# Reshaping a minibinder for a YgiT-type zinc finger protein

The target was a YgiT-type zinc finger domain-containing protein from Viridibacillus, possibly just one domain of it. The binding site was a largely helical surface, mixing hydrophobic and charged side chains, flanked by strands and the amino-terminal loop.

Target sequence: MICGKCDCEKKPALVVQNFKLNGGELHIQNIPSSLCDCDVWIAPSIRMELQRYATENSHLQGIHNISFEEI

The starting design was a 90-residue minibinder that met this site mainly through its second and third helices.

Starting sequence: VTIEEALRELEKFRKENLIEFRAILRQVRRARKKSPLEARMMGEYLVREYEKQVKENPSEADFHRAIIQFFRAVAAQAAKDEGHHGAASQ

Predicted structure:
Amino acid sequence: MICGKCDCEKKPALVVQNFKLNGGELHIQNIPSSLCDCDVWIAPSIRMELQRYATENSHLQGIHNISFEEI
Amino acid sequence: VTIEEALRELEKFRKENLIEFRAILRQVRRARKKSPLEARMMGEYLVREYEKQVKENPSEADFHRAIIQFFRAVAAQAAKDEGHHGAASQ
């Protein structure tokens, strides 16, 4: 995959995103992404899955860690 | 284009895009189970998002166009399911 901004090859990577919940935090790990020097790209369908899971679990208390494969 | 026809084209990209392909199928299955409205809204949203990707990531354009065709087919079927009797608000 070639980055449209910098014309560099994006390389596959696993990233973490953190979501603030009502009284807690959700750390979703091992998210498939593509990285280059200027950007981190996460596919629209994957981003939608992340947002759905964070919304469905907005009631969780404390810090929760989960792998993307488990959501 | 039917959902099945669009899926057949999209499957050509599955091997090299397994994770994204699986996410797409999970999203469609989930939305269609909830309601035709949910499936249409999701489909229309993801069509717009992937249209941006065709412009921003031209090296992946064939894959992204297959995704767009698939979500358009999902949204079109959902719209028929919503309005089969004209019960939808205008």
């Amino acid at each position: 995959m070639i980055c449209g901004k910098c014309d560099c090859e994006k390389k596959p990577a696993l990233v973490v995103q953190n979501f603030k919940l009502n009284g807690g935090e959700l750390h979703i790990q091992n998210i498939p992404s593509s990285l280059c020097d200027c950007d981190v790209w996460i596919a629209p369908s994957i981003r939608m899955e992340l947002q759905r899971y964070a919304t469905e679990n907005s009631h969780l208390q404390g810090i929760h860690n989960i792998s993307f494969e488990e959501i | 284009v039917t959902i099945e026809e669009a899926l057949r084209e999209l499957e050509k990209f599955r091997k090299e895009n397994l994770i994204e392909f699986r996410a797409i199928l999970r999203q469609v299955r989930r939305a269609r189970k909830k309601s035709p409205l949910e499936a249409r809204m999701m489909g229309e949203y993801l069509v717009r998002e992937y249209e941006k990707q065709v412009k921003e990531n031209p090296s992946e354009a064939d894959f992204h166009r297959a995704i767009i065709q698939f979500f358009r087919a999902v949204a079109a079927q959902a719209a028929k399911d919503e309005g089969h009797h004209g019960a939808a608000s205008q």

Everything said here about structures and binding came from computational prediction, with nothing measured. A script chose the mutations, and each candidate was built on and compared with the best design so far, called the parent.

## The target's central helix

Variant Q27N was predicted to enhance affinity, and it became the parent. On binder helix 2, Gln27 had hydrogen-bonded to the backbone and side chain of target Ser45 while lying against Ser45, Met48 and Glu49. Asparagine, one methylene shorter, kept the backbone bond and the Met48 contact, and binder Ala23 now settled against target Ser45 and Ile46. The shorter amide may have let the helices sit closer together.

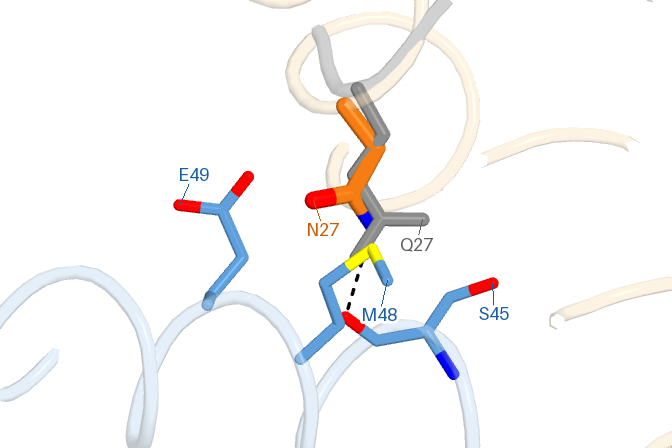
Q27N beside target Ser45, Met48 and Glu49, with the old side chain in gray, the new one in orange and target residues in blue. Here and below, any dashes link polar atoms that lie close in one sampled model; the text counts only contacts that most of the models share.

Predicted binding after R26K+L46Y was far worse than the parent's, and both mutations were dropped. Binder Arg26 had touched target Glu49 and bonded to the backbone of Ile71, while binder Leu46 had rested on target Pro44 and Met48. The candidate could not be placed reliably on the target, so its contacts were unknown. Tyrosine may have been too bulky for leucine's place, but either mutation could have been responsible.

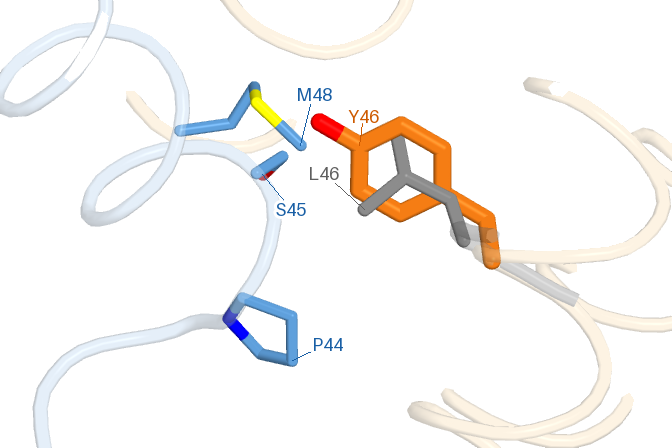
L46Y with target Pro44, Ser45 and Met48.

The N27E variant, set against the parent, was modelled as a weaker binder, so Asn27 stayed. Glutamate formed a salt bridge with target Arg52, but lost the bond to the Ser45 backbone and sat near the negative charge of target Glu49. Binder Asn57 also left target Met1. Unlike an amide, a carboxylate cannot donate a hydrogen bond, and the new salt bridge apparently did not make up for the lost bond and the repulsion.

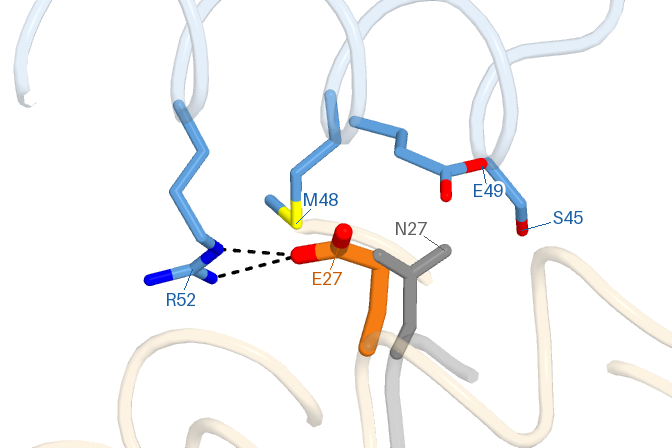
N27E with target Ser45, Met48, Glu49 and Arg52.

## The binder's loop and second helix

Comparing N57D with the parent gave about the same predicted binding, and the mutation was not kept. In the loop after binder helix 3, Asn57 had leaned on target Met1, whereas aspartate formed a salt bridge with target Lys10. Exposed charge pairs often gain little because water already solvates both partners, which could explain the even trade.

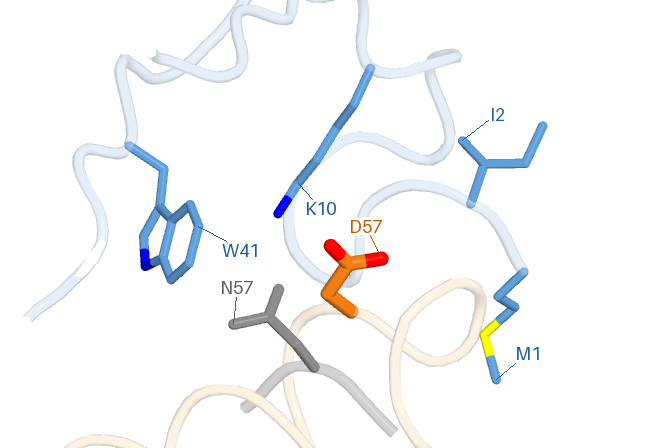
N57D with target Met1, Ile2, Lys10 and Trp41.

By the model's reckoning, the N27Y variant was a much weaker binder than the parent, and it was discarded. Binder Asn27 had fitted against target Met48 and the Ser45 backbone, but with tyrosine no trustworthy arrangement of the complex emerged. A large ring probably could not fit where even glutamine had done less well than asparagine.

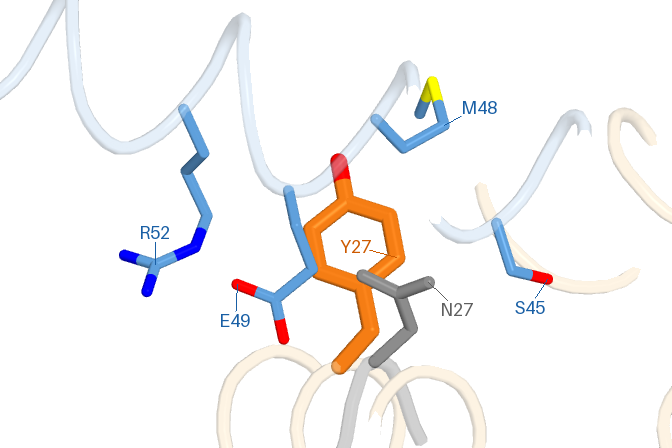
N27Y with target Ser45, Met48, Glu49 and Arg52.

Variant E20R+I24L was predicted to lower affinity and was set aside. On binder helix 2, Glu20 had contacted target Ala43, while arginine reached to Pro32 and Trp41. Binder position 24 only grazed target Ser45 with either side chain. Nearby, binder Ala23 lost its Ser45 contact, binder Leu46 gained one, and Asn27 bonded to target Glu49. This suggested a small shift in how the helices met, without revealing which mutation was costly.

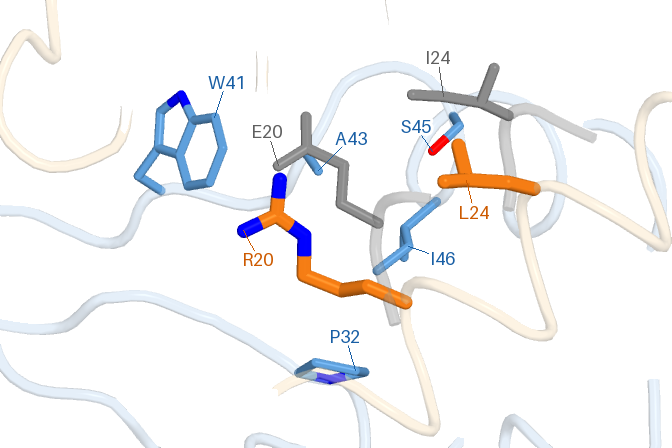
E20R+I24L with target Pro32, Trp41, Ala43 and Ser45.

Computed binding after R30Y+N57Q was better than the parent's, and both mutations were carried forward. On binder helix 2, Arg30 had lain against target Arg52, putting positive charges together. Tyrosine kept that packing without the repulsion and hydrogen-bonded to target Glu56, while binder Asn27 gained a bond to Arg52. In the binder's loop, the longer Gln57 touched target Trp41 as well as Met1. Both changes looked plausible, but their contributions could not be separated.

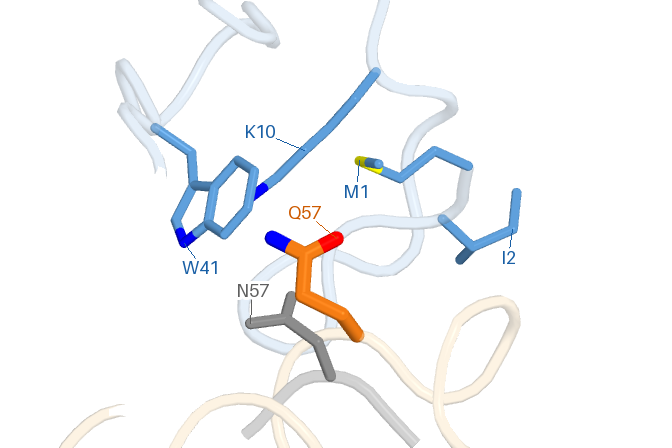
N57Q with target Met1, Ile2, Lys10 and Trp41.

The A23L+N27Q+S59D variant, set against the parent, was a weaker binder in the prediction and went no further. Binder Leu23 touched the same target residues as alanine had, and Gln27 kept the Ser45 backbone bond but lost the one to target Arg52. In the loop, Asp59 engaged target Met1 and the Ile2 backbone, where serine had only brushed past, and binder Gln57 bonded to target Lys10.

Along helix 2, however, Arg26 lost target Ile71, and Tyr30 lost target Arg52 and Glu56. The larger residues at 23 and 27 may have pushed this stretch away, outweighing the loop's gains.

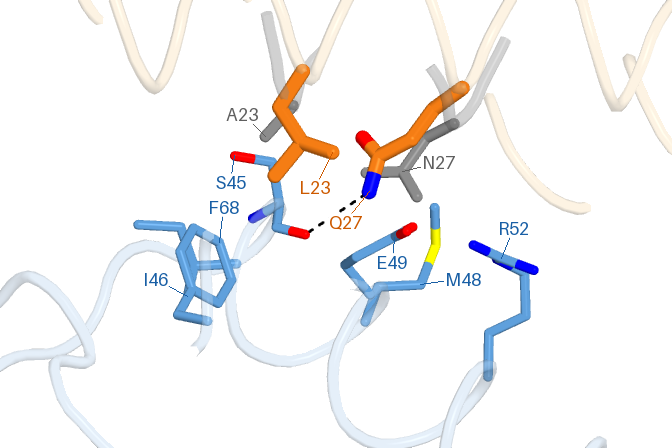
A23L+N27Q with target Ser45, Ile46, Met48, Glu49 and Arg52.

## The target's strands and charged flank

For R26V+E56I versus the parent, the computed result was worse binding, so neither was retained. Binder Arg26 had formed a salt bridge with target Glu49 and a bond to the Ile71 backbone, whereas the short, nonpolar valine hardly reached the target. Binder position 56, on helix 3, kept its bond to target Gly4, which joined backbone to backbone. Binder Ala23, Gln53 and Gln57 also lost some packing. Losing arginine's polar contacts seemed the likelier cause, though it was not tested alone.

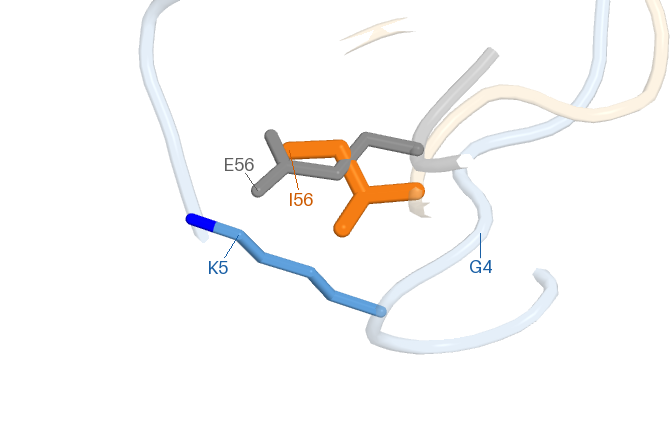
E56I with target Gly4 and Lys5.

By the model's reckoning, I19P+Q53E+K55R bound more strongly than the parent, which it replaced. On binder helix 2, Pro19 kept isoleucine's contact with target Pro32 but gave up Phe68. On helix 3, Glu53 did what glutamine had done, hydrogen-bonding to target Trp41 and lying against Trp41 and Pro44. Neither lysine nor arginine at binder position 55 made lasting contact. A carboxylate can be a good acceptor for tryptophan's ring NH, but the contacts did not explain the gain.

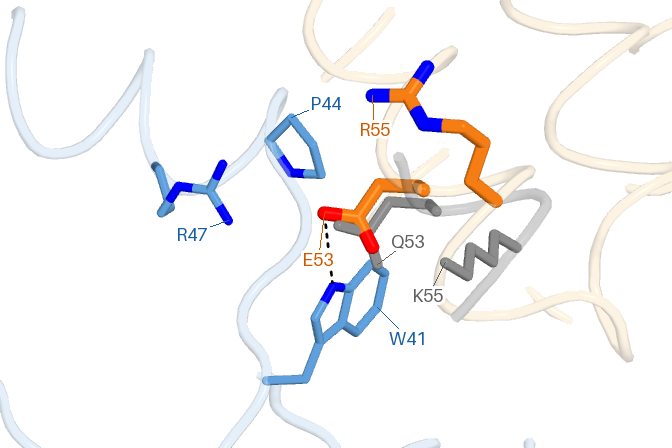
Q53E+K55R with target Trp41, Pro44 and Arg47.

Variant Y30R was predicted to preserve affinity, and the parent kept Tyr30. Restoring arginine gave up the bond to target Glu56 and brought back the like charge beside Arg52, but added a salt bridge to target Glu49. Binder Asn27 traded its Arg52 bond for bonds to target Ser45 and Glu49. These changes seemed to cancel, which cast doubt on tyrosine as the source of the earlier R30Y+N57Q gain.

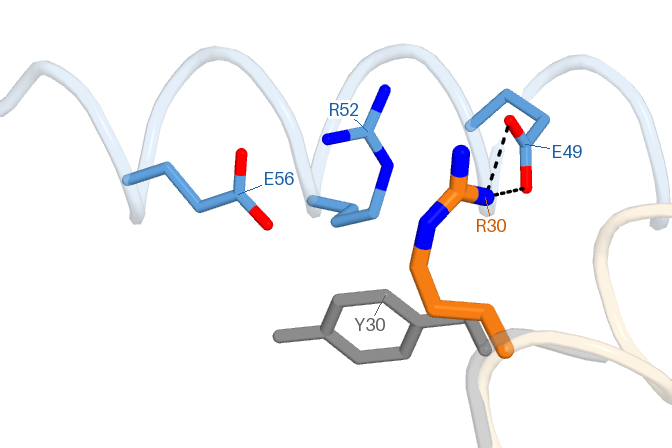
Y30R with target Glu49, Arg52 and Glu56.

Modelled binding after A31G+H64F was on par with that of the parent, which stayed in place. Binder position 31 had no stable contact as alanine or glycine. On binder helix 4, Phe64 packed against target Trp41, which histidine had only skimmed, while binder Ala23 lost touch with target Glu49. Either the aromatic contact added little, or it was offset, perhaps by glycine's tendency to loosen a helix.

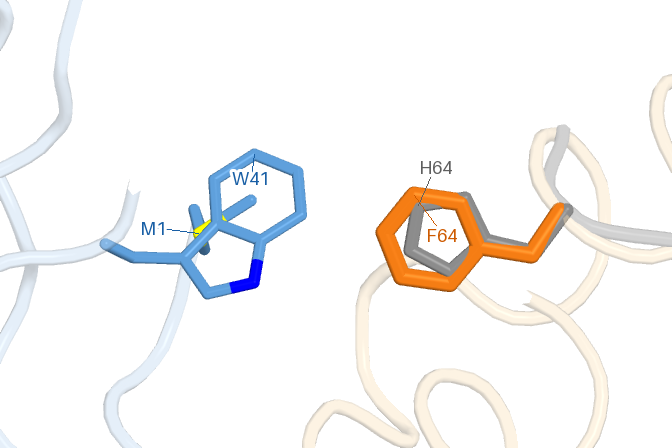
H64F with target Met1 and Trp41.

## Around target Met48, Arg52 and Trp41

The A23L+N27Q+Y45H variant, set against the parent, was predicted to bind far more weakly and was rejected. Binder Leu23 again kept alanine's partners, and Gln27 again lost the bond to target Arg52. On binder helix 3, Tyr45 had covered target Met48, which the smaller, more polar histidine scarcely reached. Binder Pro19, Arg26 and Tyr30 lost packing too, although Tyr50 and His64 gained some. Uncovering Met48 may have deepened the loss seen earlier with A23L+N27Q, but those candidates also differed in parent and at position 59.

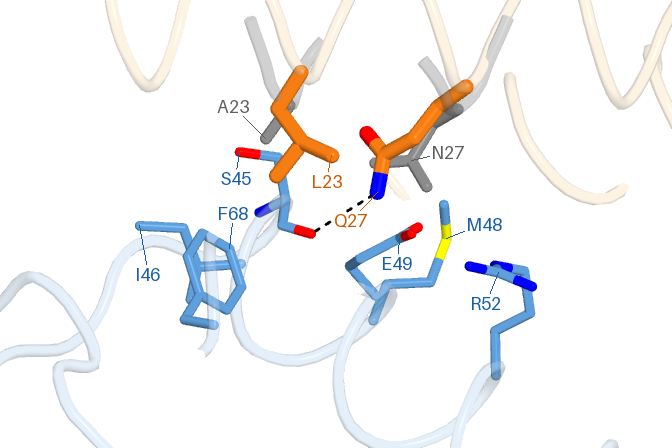
A23L+N27Q among target Ser45, Ile46, Met48, Glu49 and Arg52.

Comparing Y30N with the parent gave equivalent predicted binding, so tyrosine again stayed. Binder Asn30 still touched target Arg52 and hydrogen-bonded to target Glu49 instead of Glu56. Binder Asn27 switched partners as it had with Y30R, and Arg26 lost its salt bridge. With tyrosine, arginine and asparagine faring alike, this charged patch appeared to accept several hydrogen-bond arrangements.

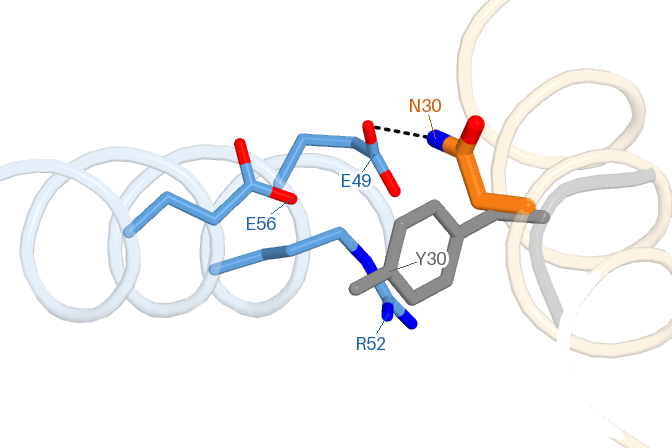
Y30N with target Glu49, Arg52 and Glu56.

By the model's reckoning, M42Y+E53W was a far weaker binder than the parent, and both helix 3 mutations were dropped. Binder Tyr42 contacted target Met48, as methionine had. Binder Trp53 spread across target Trp41, Ile42, Ala43 and Pro44, but lost the hydrogen bond to Trp41. Elsewhere, gains included a salt bridge from binder Arg22 to target Glu49, while binder Tyr30 and Gln57 came away from target Glu56 and Met1. Added bulk at either position, or the missing bond, may have cost more than the wider contact returned.

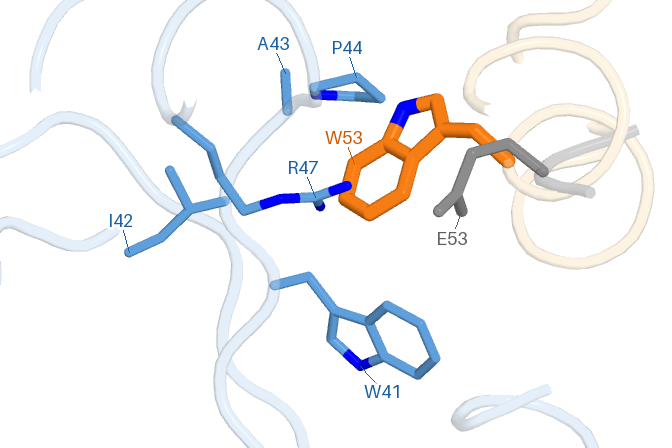
E53W with target Trp41, Ile42, Ala43 and Pro44.

## The binder's fourth helix

Variant I67V+G83L was predicted to enhance affinity, and both mutations were kept. Neither position on binder helix 4 made sustained contact with the target before or after. Binder Ala23, Arg26 and Gln57 even lost their respective contacts with target Glu49, Ile71 and Met1, so the interface offered no explanation. Leucine favors a helix more than glycine does and might have steadied the fold, but neither mutation was tried alone.

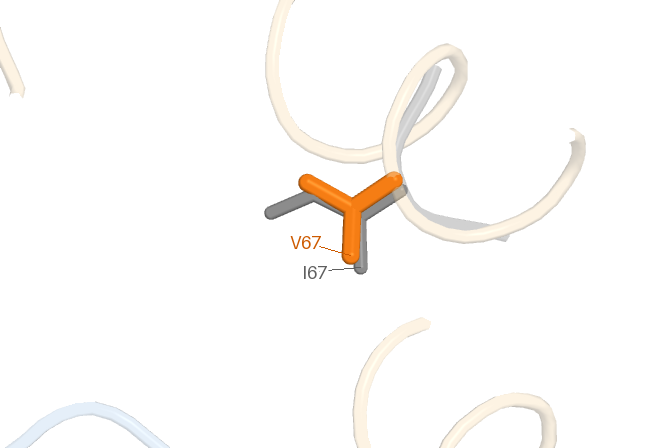
I67V, with no target residue close enough to be drawn.

## The interface as a whole

That candidate was the best overall, with a confidently modelled interface and far better predicted binding than the starting design. It carried I19P+Q27N+R30Y+Q53E+K55R+N57Q+I67V+G83L.

Final sequence: VTIEEALRELEKFRKENLPEFRAILRNVRYARKKSPLEARMMGEYLVREYEKEVREQPSEADFHRAVIQFFRAVAAQAAKDELHHGAASQ

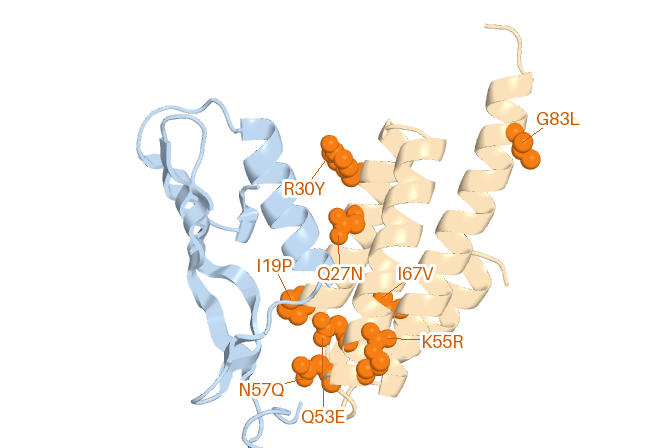
The final complex, with the target in pale blue, the binder in pale orange and side chains that differ from the start as orange spheres.

The predictions favored a close fit to the target helix around Pro44, Ser45 and Met48. The clearest preference was for a short, neutral amide at binder position 27, bonded to the Ser45 backbone. The best designs also kept a small Ala23 beside it and a long, positive Arg26 within reach of target Glu49, although those positions were only changed alongside others.

On helix 3, the favored binder covered target Met48 with the hydrophobic side chains of Met42, Tyr45 and Leu46, and offered target Trp41 a hydrogen-bonding glutamate or glutamine at position 53. Binder Tyr50 bonded to target Ser45, and binder Glu49 paired with target Arg47, but neither was varied. Binder position 30 accepted several polar side chains, and the loop around position 57 tolerated modest polar changes.

The predictions disfavored a longer, acidic or aromatic residue at binder position 27. They also went against combinations that enlarged Ala23, removed Arg26, reversed the charge of Glu20, shrank Tyr45, or put large rings at positions 42, 46 or 53. Extra contacts and salt bridges were not enough by themselves, and the favored designs were those that kept the central fit intact.